The target is the ribonuclease VapC.

Target sequence: MIVDTSALFAILLHEPEGLRFRSLIAKAHTPRISAGSVVELQAVLTRRFNGELDDEADELLAASRLVIVPVTGDQALIGREAYRRYGIGTGHRANLNFGDCFAYALARATGEPLLFKGDDFTHTDVPRVIG

Starting minibinder sequence: MSEEEQRRAFRRLRRRASRAYFSAFEGEGESPEEVARRLEEQVRAFWEAVREMGFSPEILREARELALRLRRSALAYLEELRERR

The two are predicted to dock like this:
């Protein structure tokens, strides 16, 4: 299971999907997050929430036992191609932003399904976590 | 309390409430109904603590919105579990 930042925000903001996502992460044998996604998490916490949720995010990361996976050169090339195919400005329906490409690359590199909120990754070739 | 002091108190209350809410959610081996009851208890406790603080109307509005979101999140999870039966 690869965890995208959108799933973590669904938990942090108490969105309707939030408790389901928290349960799925807790049940996963080895929930993983890209190191790039961890940086994206803080960029959004700072830019959109003025750091108001930083303590809650720290607690969520600690409780979730997410394995932070380094971004490898192979992942960088996969993420680069993902942006070329699906990125903002391509006209593709997925409309992935910079941060989304790290979660995509890790899911493609591992062959593991991606846990995410919304529709963006639905229009890509990475499988969605079911449950 | 000044507005800044009220903001700090609200942030501490919100953080405590979030911790208690997820702790109540993470109980093992319990029915969806028991989980929902524990989550509602935490929402009620949060709102009661907020009422005692004498917060400004702006902070009370934020607290009310959070309480509603916590309730909706708990209901959504319960409905999803019932659909899988």
């Amino acid at each position: 299971m690869i965890v995208d930042t959108s799933a973590l925000f669904a938990i942090l903001l108490h969105e309707p999907e939030g408790l389901r996502f928290r349960s799925l992460i807790a049940k996963a044998h080895t929930p993983r997050i890209s190191a790039g996604s961890v940086v994206e998490l803080q960029a959004v916490l700072t830019r959109r929430f003025n750091g108001e949720l930083d303590d809650e995010a720290d607690e969520l990361l600690a409780a979730s036992r997410l394995v932070i996976v380094p971004v490898t050169g192979d992942q960088a090339l996969i993420g680069r191609e993902a942006y070329r195919r699906y990125g903002i400005g391509t006209g593709h329906r997925a409309n992935l932003n910079f941060g989304d490409c790290f979660a995509y690359a890790l899911a493609r590199a591992t062959g593991e399904p991606l846990l995410f909120k919304g529709d963006d990754f639905t229009h890509t070739d990475v499988p969605r976590v079911i449950g | 309390m000044s507005e800044e002091e009220q903001r700090r108190a609200f942030r501490r209350l919100r953080r405590r409430a979030s911790r208690a809410y997820f702790s109540a959610f993470e109980g093992e081996g319990e029915s969806p109904e028991e989980v929902a009851r524990r989550l509602e208890e935490q929402v009620r406790a949060f709102w009661e603590a907020v009422r005692e603080m004498g917060f400004s109307p702006e902070i009370l509005r934020e607290a009310r919105e959070l309480a509603l979101r916590l309730r909706r999140s708990a209901l959504a999870y319960l409905e999803e579990l019932r659909e899988r039966r």

All structures and binding effects described here are computed, and none comes from an experimental measurement.

The first step is L70M, in the binder's third helix, and predicted affinity is higher. Leucine rests against the target's H14, and methionine does the same. The longer, more flexible side chain may fit the histidine ring better, though the contacts alone do not show why it wins. This becomes the best design so far.

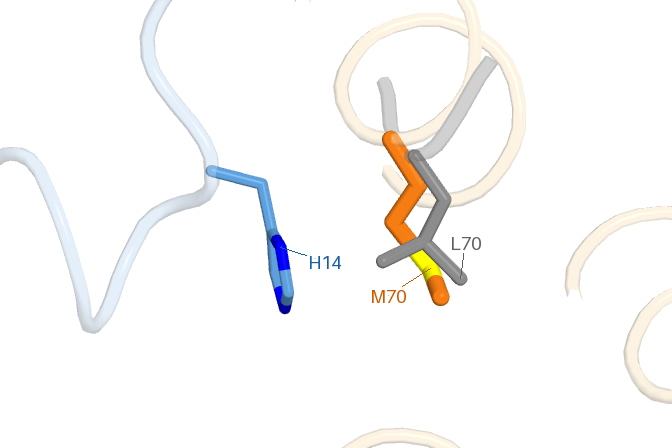
L70M beside the target's H14, with the old side chain in gray, the new one in orange and target residues in blue. In every panel, a dashed line is a polar contact in that particular model; only those that persist from model to model count as bonds in the text.

M70N, at the same position, underperforms in silico by a wide margin. Methionine lies against the target's H14, whereas the asparagine variant cannot be placed on the target with confidence. A short, polar amide is probably a poor substitute for the nonpolar surface that leucine and methionine both offer. M70 stays.

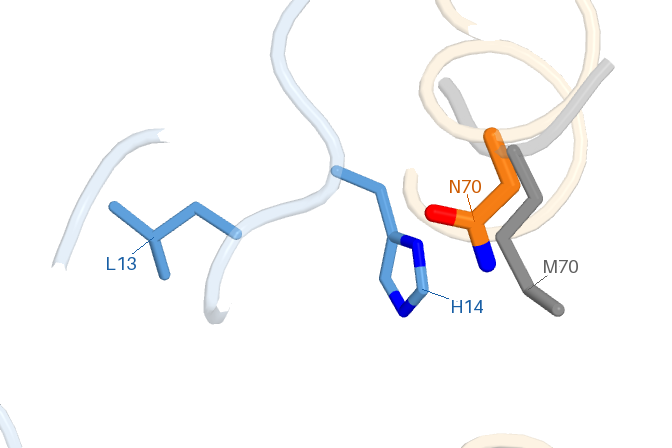
M70N near the target's L13 and H14, with the variant superimposed on the earlier design's pose.

With Y21F, in the first helix, predicted affinity is essentially unchanged. Phenylalanine touches the target's H14 and L19 just as tyrosine does, suggesting that the ring matters more than its hydroxyl. Elsewhere, the binder's S73 loses its hydrogen bond to the backbone of the target's E15, with no evident net cost. Y21 is retained.

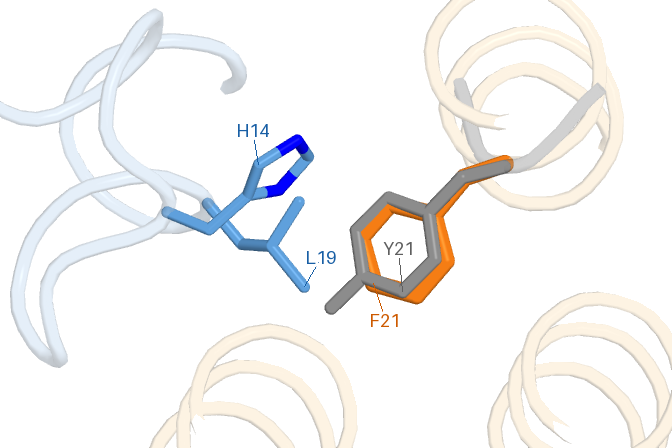
Y21F with the target's H14 and L19.

The next replacement is F22L, and the modelled interface deteriorates. The binder's F22 reaches across the target's I11, H14, L19 and R22, while leucine keeps only the contact with R22. Both side chains are hydrophobic, so the likely problem is size and shape: leucine cannot cover the patch that the broad ring spans. The replacement is dropped.

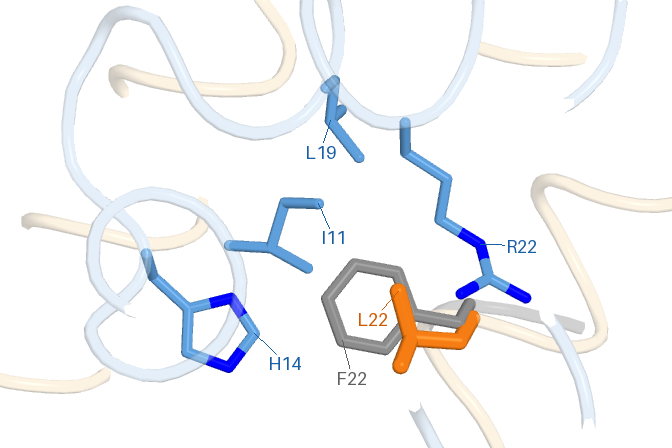
F22L among the target's I11, H14, L19 and R22.

F25Y, about a turn along the same helix, lowers predicted affinity. Phenylalanine lies over the target's L19, R22 and S23; tyrosine leaves L19 and touches A26 instead, in a shifted pose. The binder's F22 also loses its packing against the target's L19 and R22, and the binder's E26 trades its salt bridge to R22 for one to K27. The added hydroxyl seems hard to accommodate in the original arrangement, and F25 stays.

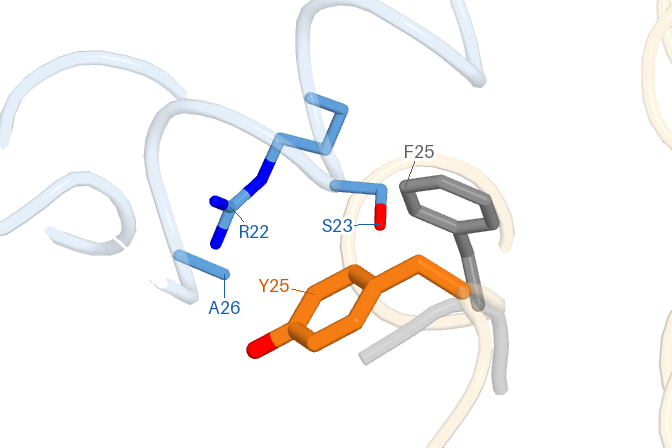
F25Y with the target's R22, S23 and A26, the old binder overlaid on the new pose.

E26A performs about the same in silico as the best design so far. The binder's glutamate forms a salt bridge with the target's R22, and alanine has no lasting contact with the target. The binder's Y77 meanwhile picks up a contact with the target's R20. Either this offsets the loss or the glutamate's salt bridge contributes little. The replacement is not carried forward.

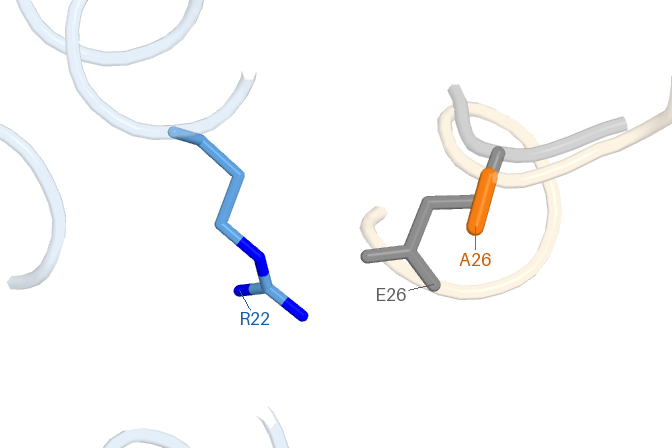
E26A near the target's R22.

Back in the third helix, S73G makes the modelled interface deteriorate. Serine sits against the target's H14 and donates a hydrogen bond to the backbone of E15, while glycine only grazes P16 and L19. A new hydrogen bond from the binder's S18 to the target's H14 does not make up the difference. Removing the side chain probably loosens the fit against this loop, and glycine also tends to destabilize helices. Serine is kept.

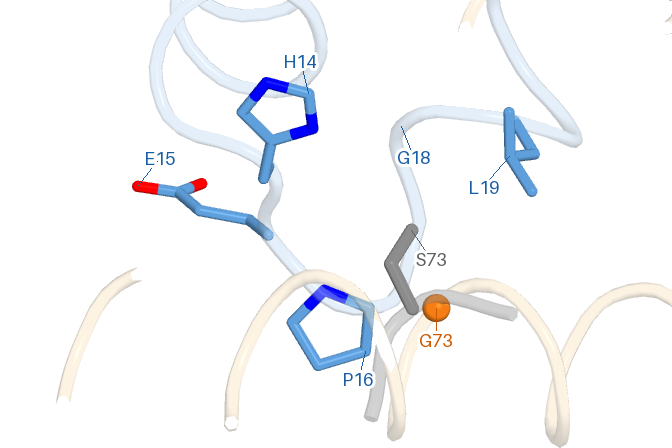
S73G with the target's H14, E15, P16, G18 and L19.

R19Y, in the first helix, underperforms in silico. The binder's arginine forms a salt bridge with the target's E59, which tyrosine can touch but cannot match in charge. The binder's R14 also loses its salt bridge to the target's E52, and the binder's F22 comes away from the target's H14 and L19. Added contacts from the binder's Y77 to the target's R20 and S23 appear insufficient to compensate, so R19 stays.

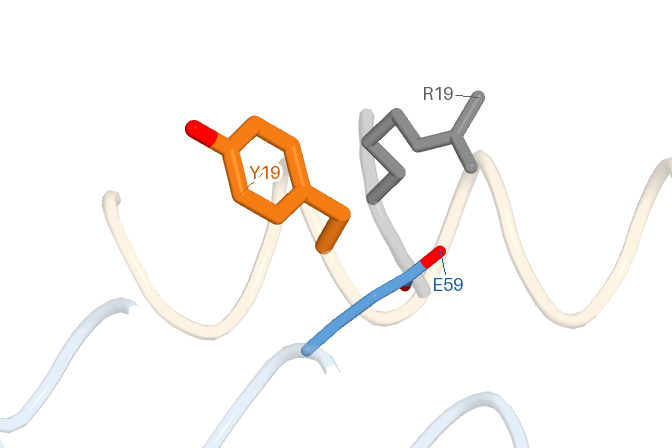
R19Y beside the target's E59.

A76I leaves predicted affinity about where it was. Alanine and isoleucine both rest on the target's P16, so this third-helix position seems to have room for extra bulk without rewarding it. Elsewhere, the binder's Y77 gains a contact with the target's R20, and the binder's R14 loses its salt bridge to E52. The design keeps A76.

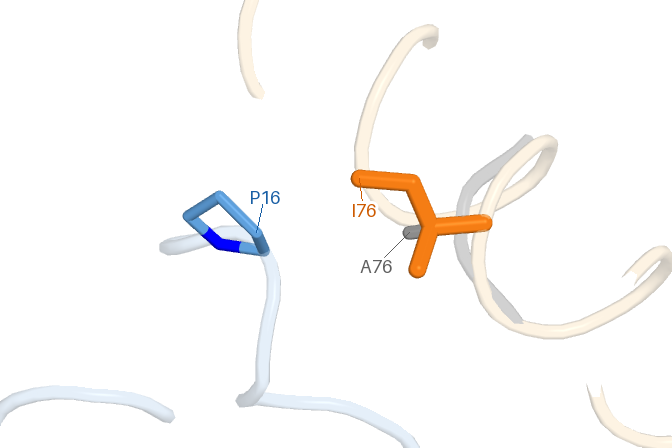
A76I next to the target's P16.

With R14Y, predicted affinity is much lower. This first-helix arginine forms salt bridges with the target's E52 and E56, hydrogen-bonds to the backbone of E52 and leans on L53. Tyrosine keeps the L53 contact and finds a hydrogen bond to the backbone of the target's L12, but the salt bridges are gone, as is the one between the binder's R15 and the target's E59. This acidic surface appears to need a positive charge more than an aromatic ring. R14 is retained.

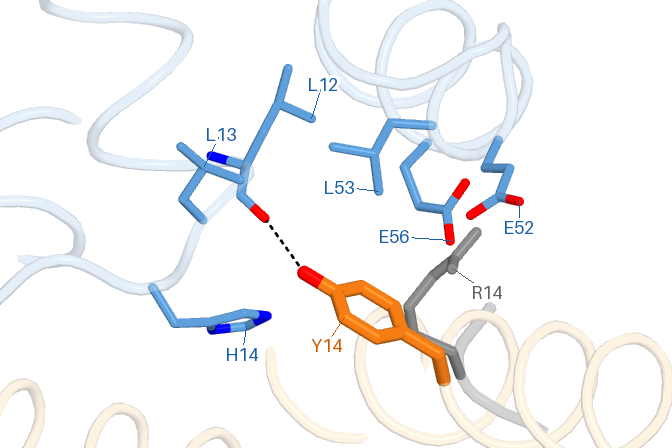
R14Y with the target's L12, L13, H14, E52, L53 and E56.

The following step is E26W, and the modelled interface deteriorates. Tryptophan gives up the glutamate's salt bridge to the target's R22 and lies against R22 and the target's A26. Since alanine loses the same salt bridge without a penalty, the large ring is the more likely cause, although the contacts reveal no specific fault. The replacement is discarded.

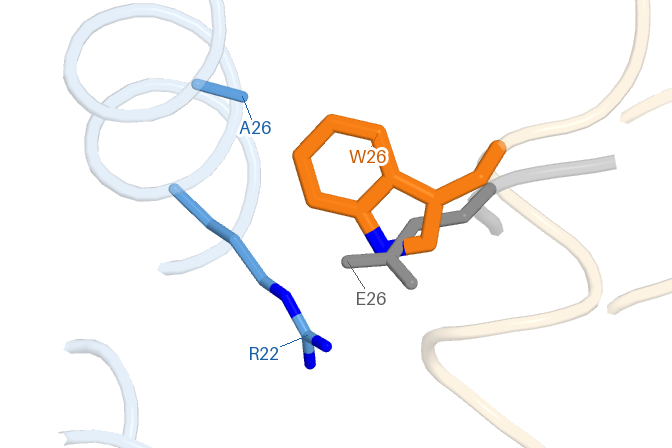
E26W beside the target's R22 and A26.

R14N underperforms heavily in silico. Where arginine engages the target's E52, L53 and E56, the short, neutral asparagine only brushes E56. The pose shifts too, with the binder's F22 moving off the target's H14 and L19 toward E59 and L60. Together with the tyrosine result, this suggests that arginine's charge and reach help hold the first helix in position. R14 stays.

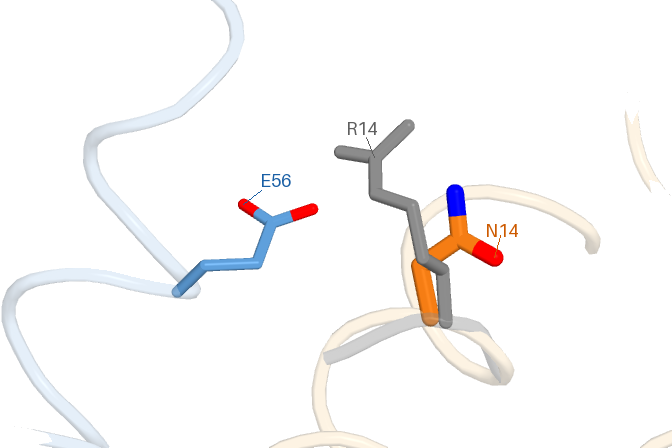
R14N near the target's E56, the old binder overlaid on the new pose.

Predicted affinity is lower with F25D. Aspartate touches only the target's R22, giving up phenylalanine's contacts with L19 and S23, and forms no salt bridge despite the nearby positive charge. The binder's F22 again leaves the target's H14 and L19, and the binder's R14 loses its salt bridge to E52. As with tyrosine, a more polar side chain at position 25 loses L19, which points to a preference for a wholly nonpolar ring. F25 is kept.

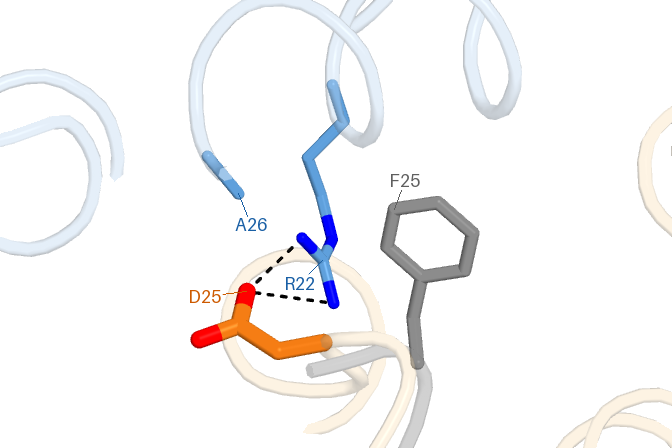
F25D with the target's R22 and A26, the old binder overlaid on the new pose.

S73K makes the modelled interface deteriorate sharply. Serine fits against the target's H14 and the backbone of E15, but the lysine variant yields no reliable binding arrangement. A long, charged side chain probably cannot fit where the third helix runs so close to the target's loop. The replacement is dropped.

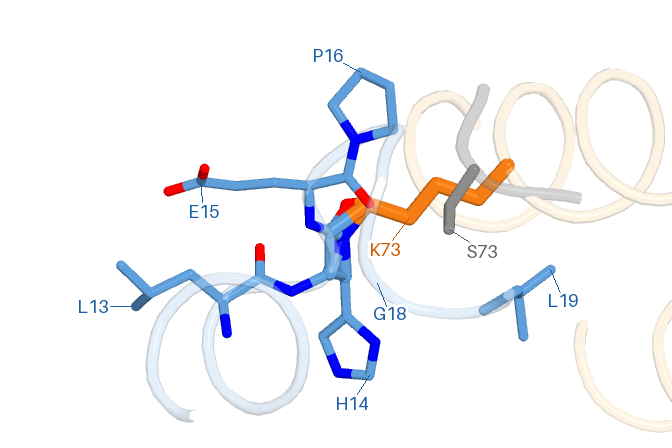
S73K with the target's L13, H14, E15, P16, G18 and L19.

For S73I, predicted affinity is far lower. Isoleucine cannot make serine's side-chain hydrogen bond to the backbone of the target's E15, and the position of this variant on the target is also uncertain. Because isoleucine is uncharged, bulk is the likely problem it shares with lysine. Glycine's milder penalty suggests that leaving this space empty costs less than overfilling it. S73 stays.

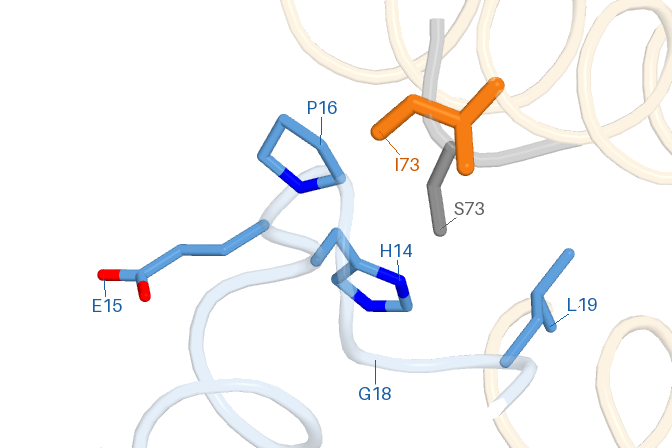
S73I with the target's H14, E15, P16, G18 and L19.

E26D outperforms the best design so far in silico. Aspartate keeps the salt bridge to the target's R22 with a side chain one carbon shorter, which may hold the charge in place at a smaller cost in flexibility. The binder's Y77 also gains a contact with the target's R20 as the binder's E80 stops packing against it. That Y77 contact appears in neutral and poorer variants too, so it cannot explain the gain by itself. D26 is carried forward alongside M70.

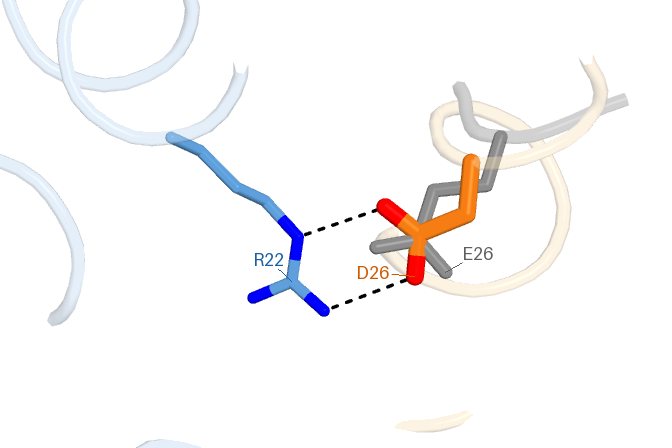
E26D beside the target's R22.

R85Q, at the binder's C-terminus, has no appreciable effect on predicted affinity. Neither arginine nor glutamine makes a persistent contact with the target, which fits a position outside the interface. The binder's E80 regains its packing against the target's R20 without a clear benefit, and R85 is retained.

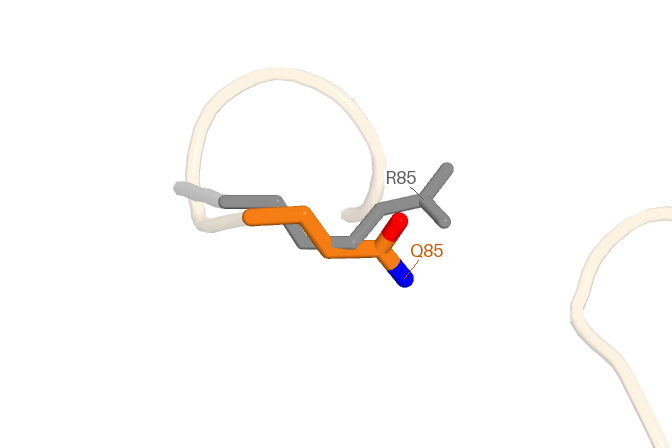
R85Q, with no target residue near enough to be drawn.

The best design overall is L70M+E26D, whose predicted affinity is much higher than the starting design's and whose interface is modelled with confidence.

Final sequence: MSEEEQRRAFRRLRRRASRAYFSAFDGEGESPEEVARRLEEQVRAFWEAVREMGFSPEILREARELALRMRRSALAYLEELRERR

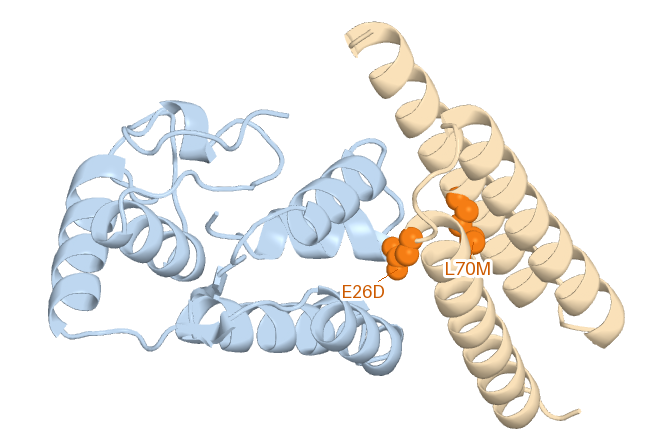
The whole final complex, with the target in pale blue, the binder in pale orange and the side chains changed by L70M+E26D as orange spheres.

Against VapC, the predictions favor a first helix that pairs positive charge with aromatic packing. The binder's R14 faces the target's E52 and E56, and its R19 faces E59; neutral replacements fare worse at both, especially at position 14. The binder's R11 and R15 add salt bridges to the same acidic surface, though neither is varied here. Positions 21, 22 and 25 supply rings that gather around the target's L19. Tyrosine and phenylalanine serve equally at 21, while phenylalanine is preferred at 22 and 25. At 26, the short acid aspartate is the favored partner for the target's R22.

On the third helix, the predictions favor a close fit to the target's H14–P16 loop: nonpolar methionine at 70, small hydrogen-bonding serine at 73, and either alanine or isoleucine at 76. The binder's Y77 and E80, also untested, extend the interface to the target's R20. The changes to avoid are, above all, loss of the arginine at 14, bulk at 73 and a short polar residue at 70, followed by a smaller side chain at 22, added polarity at 25, loss of charge at 19, a large ring at 26 and glycine at 73.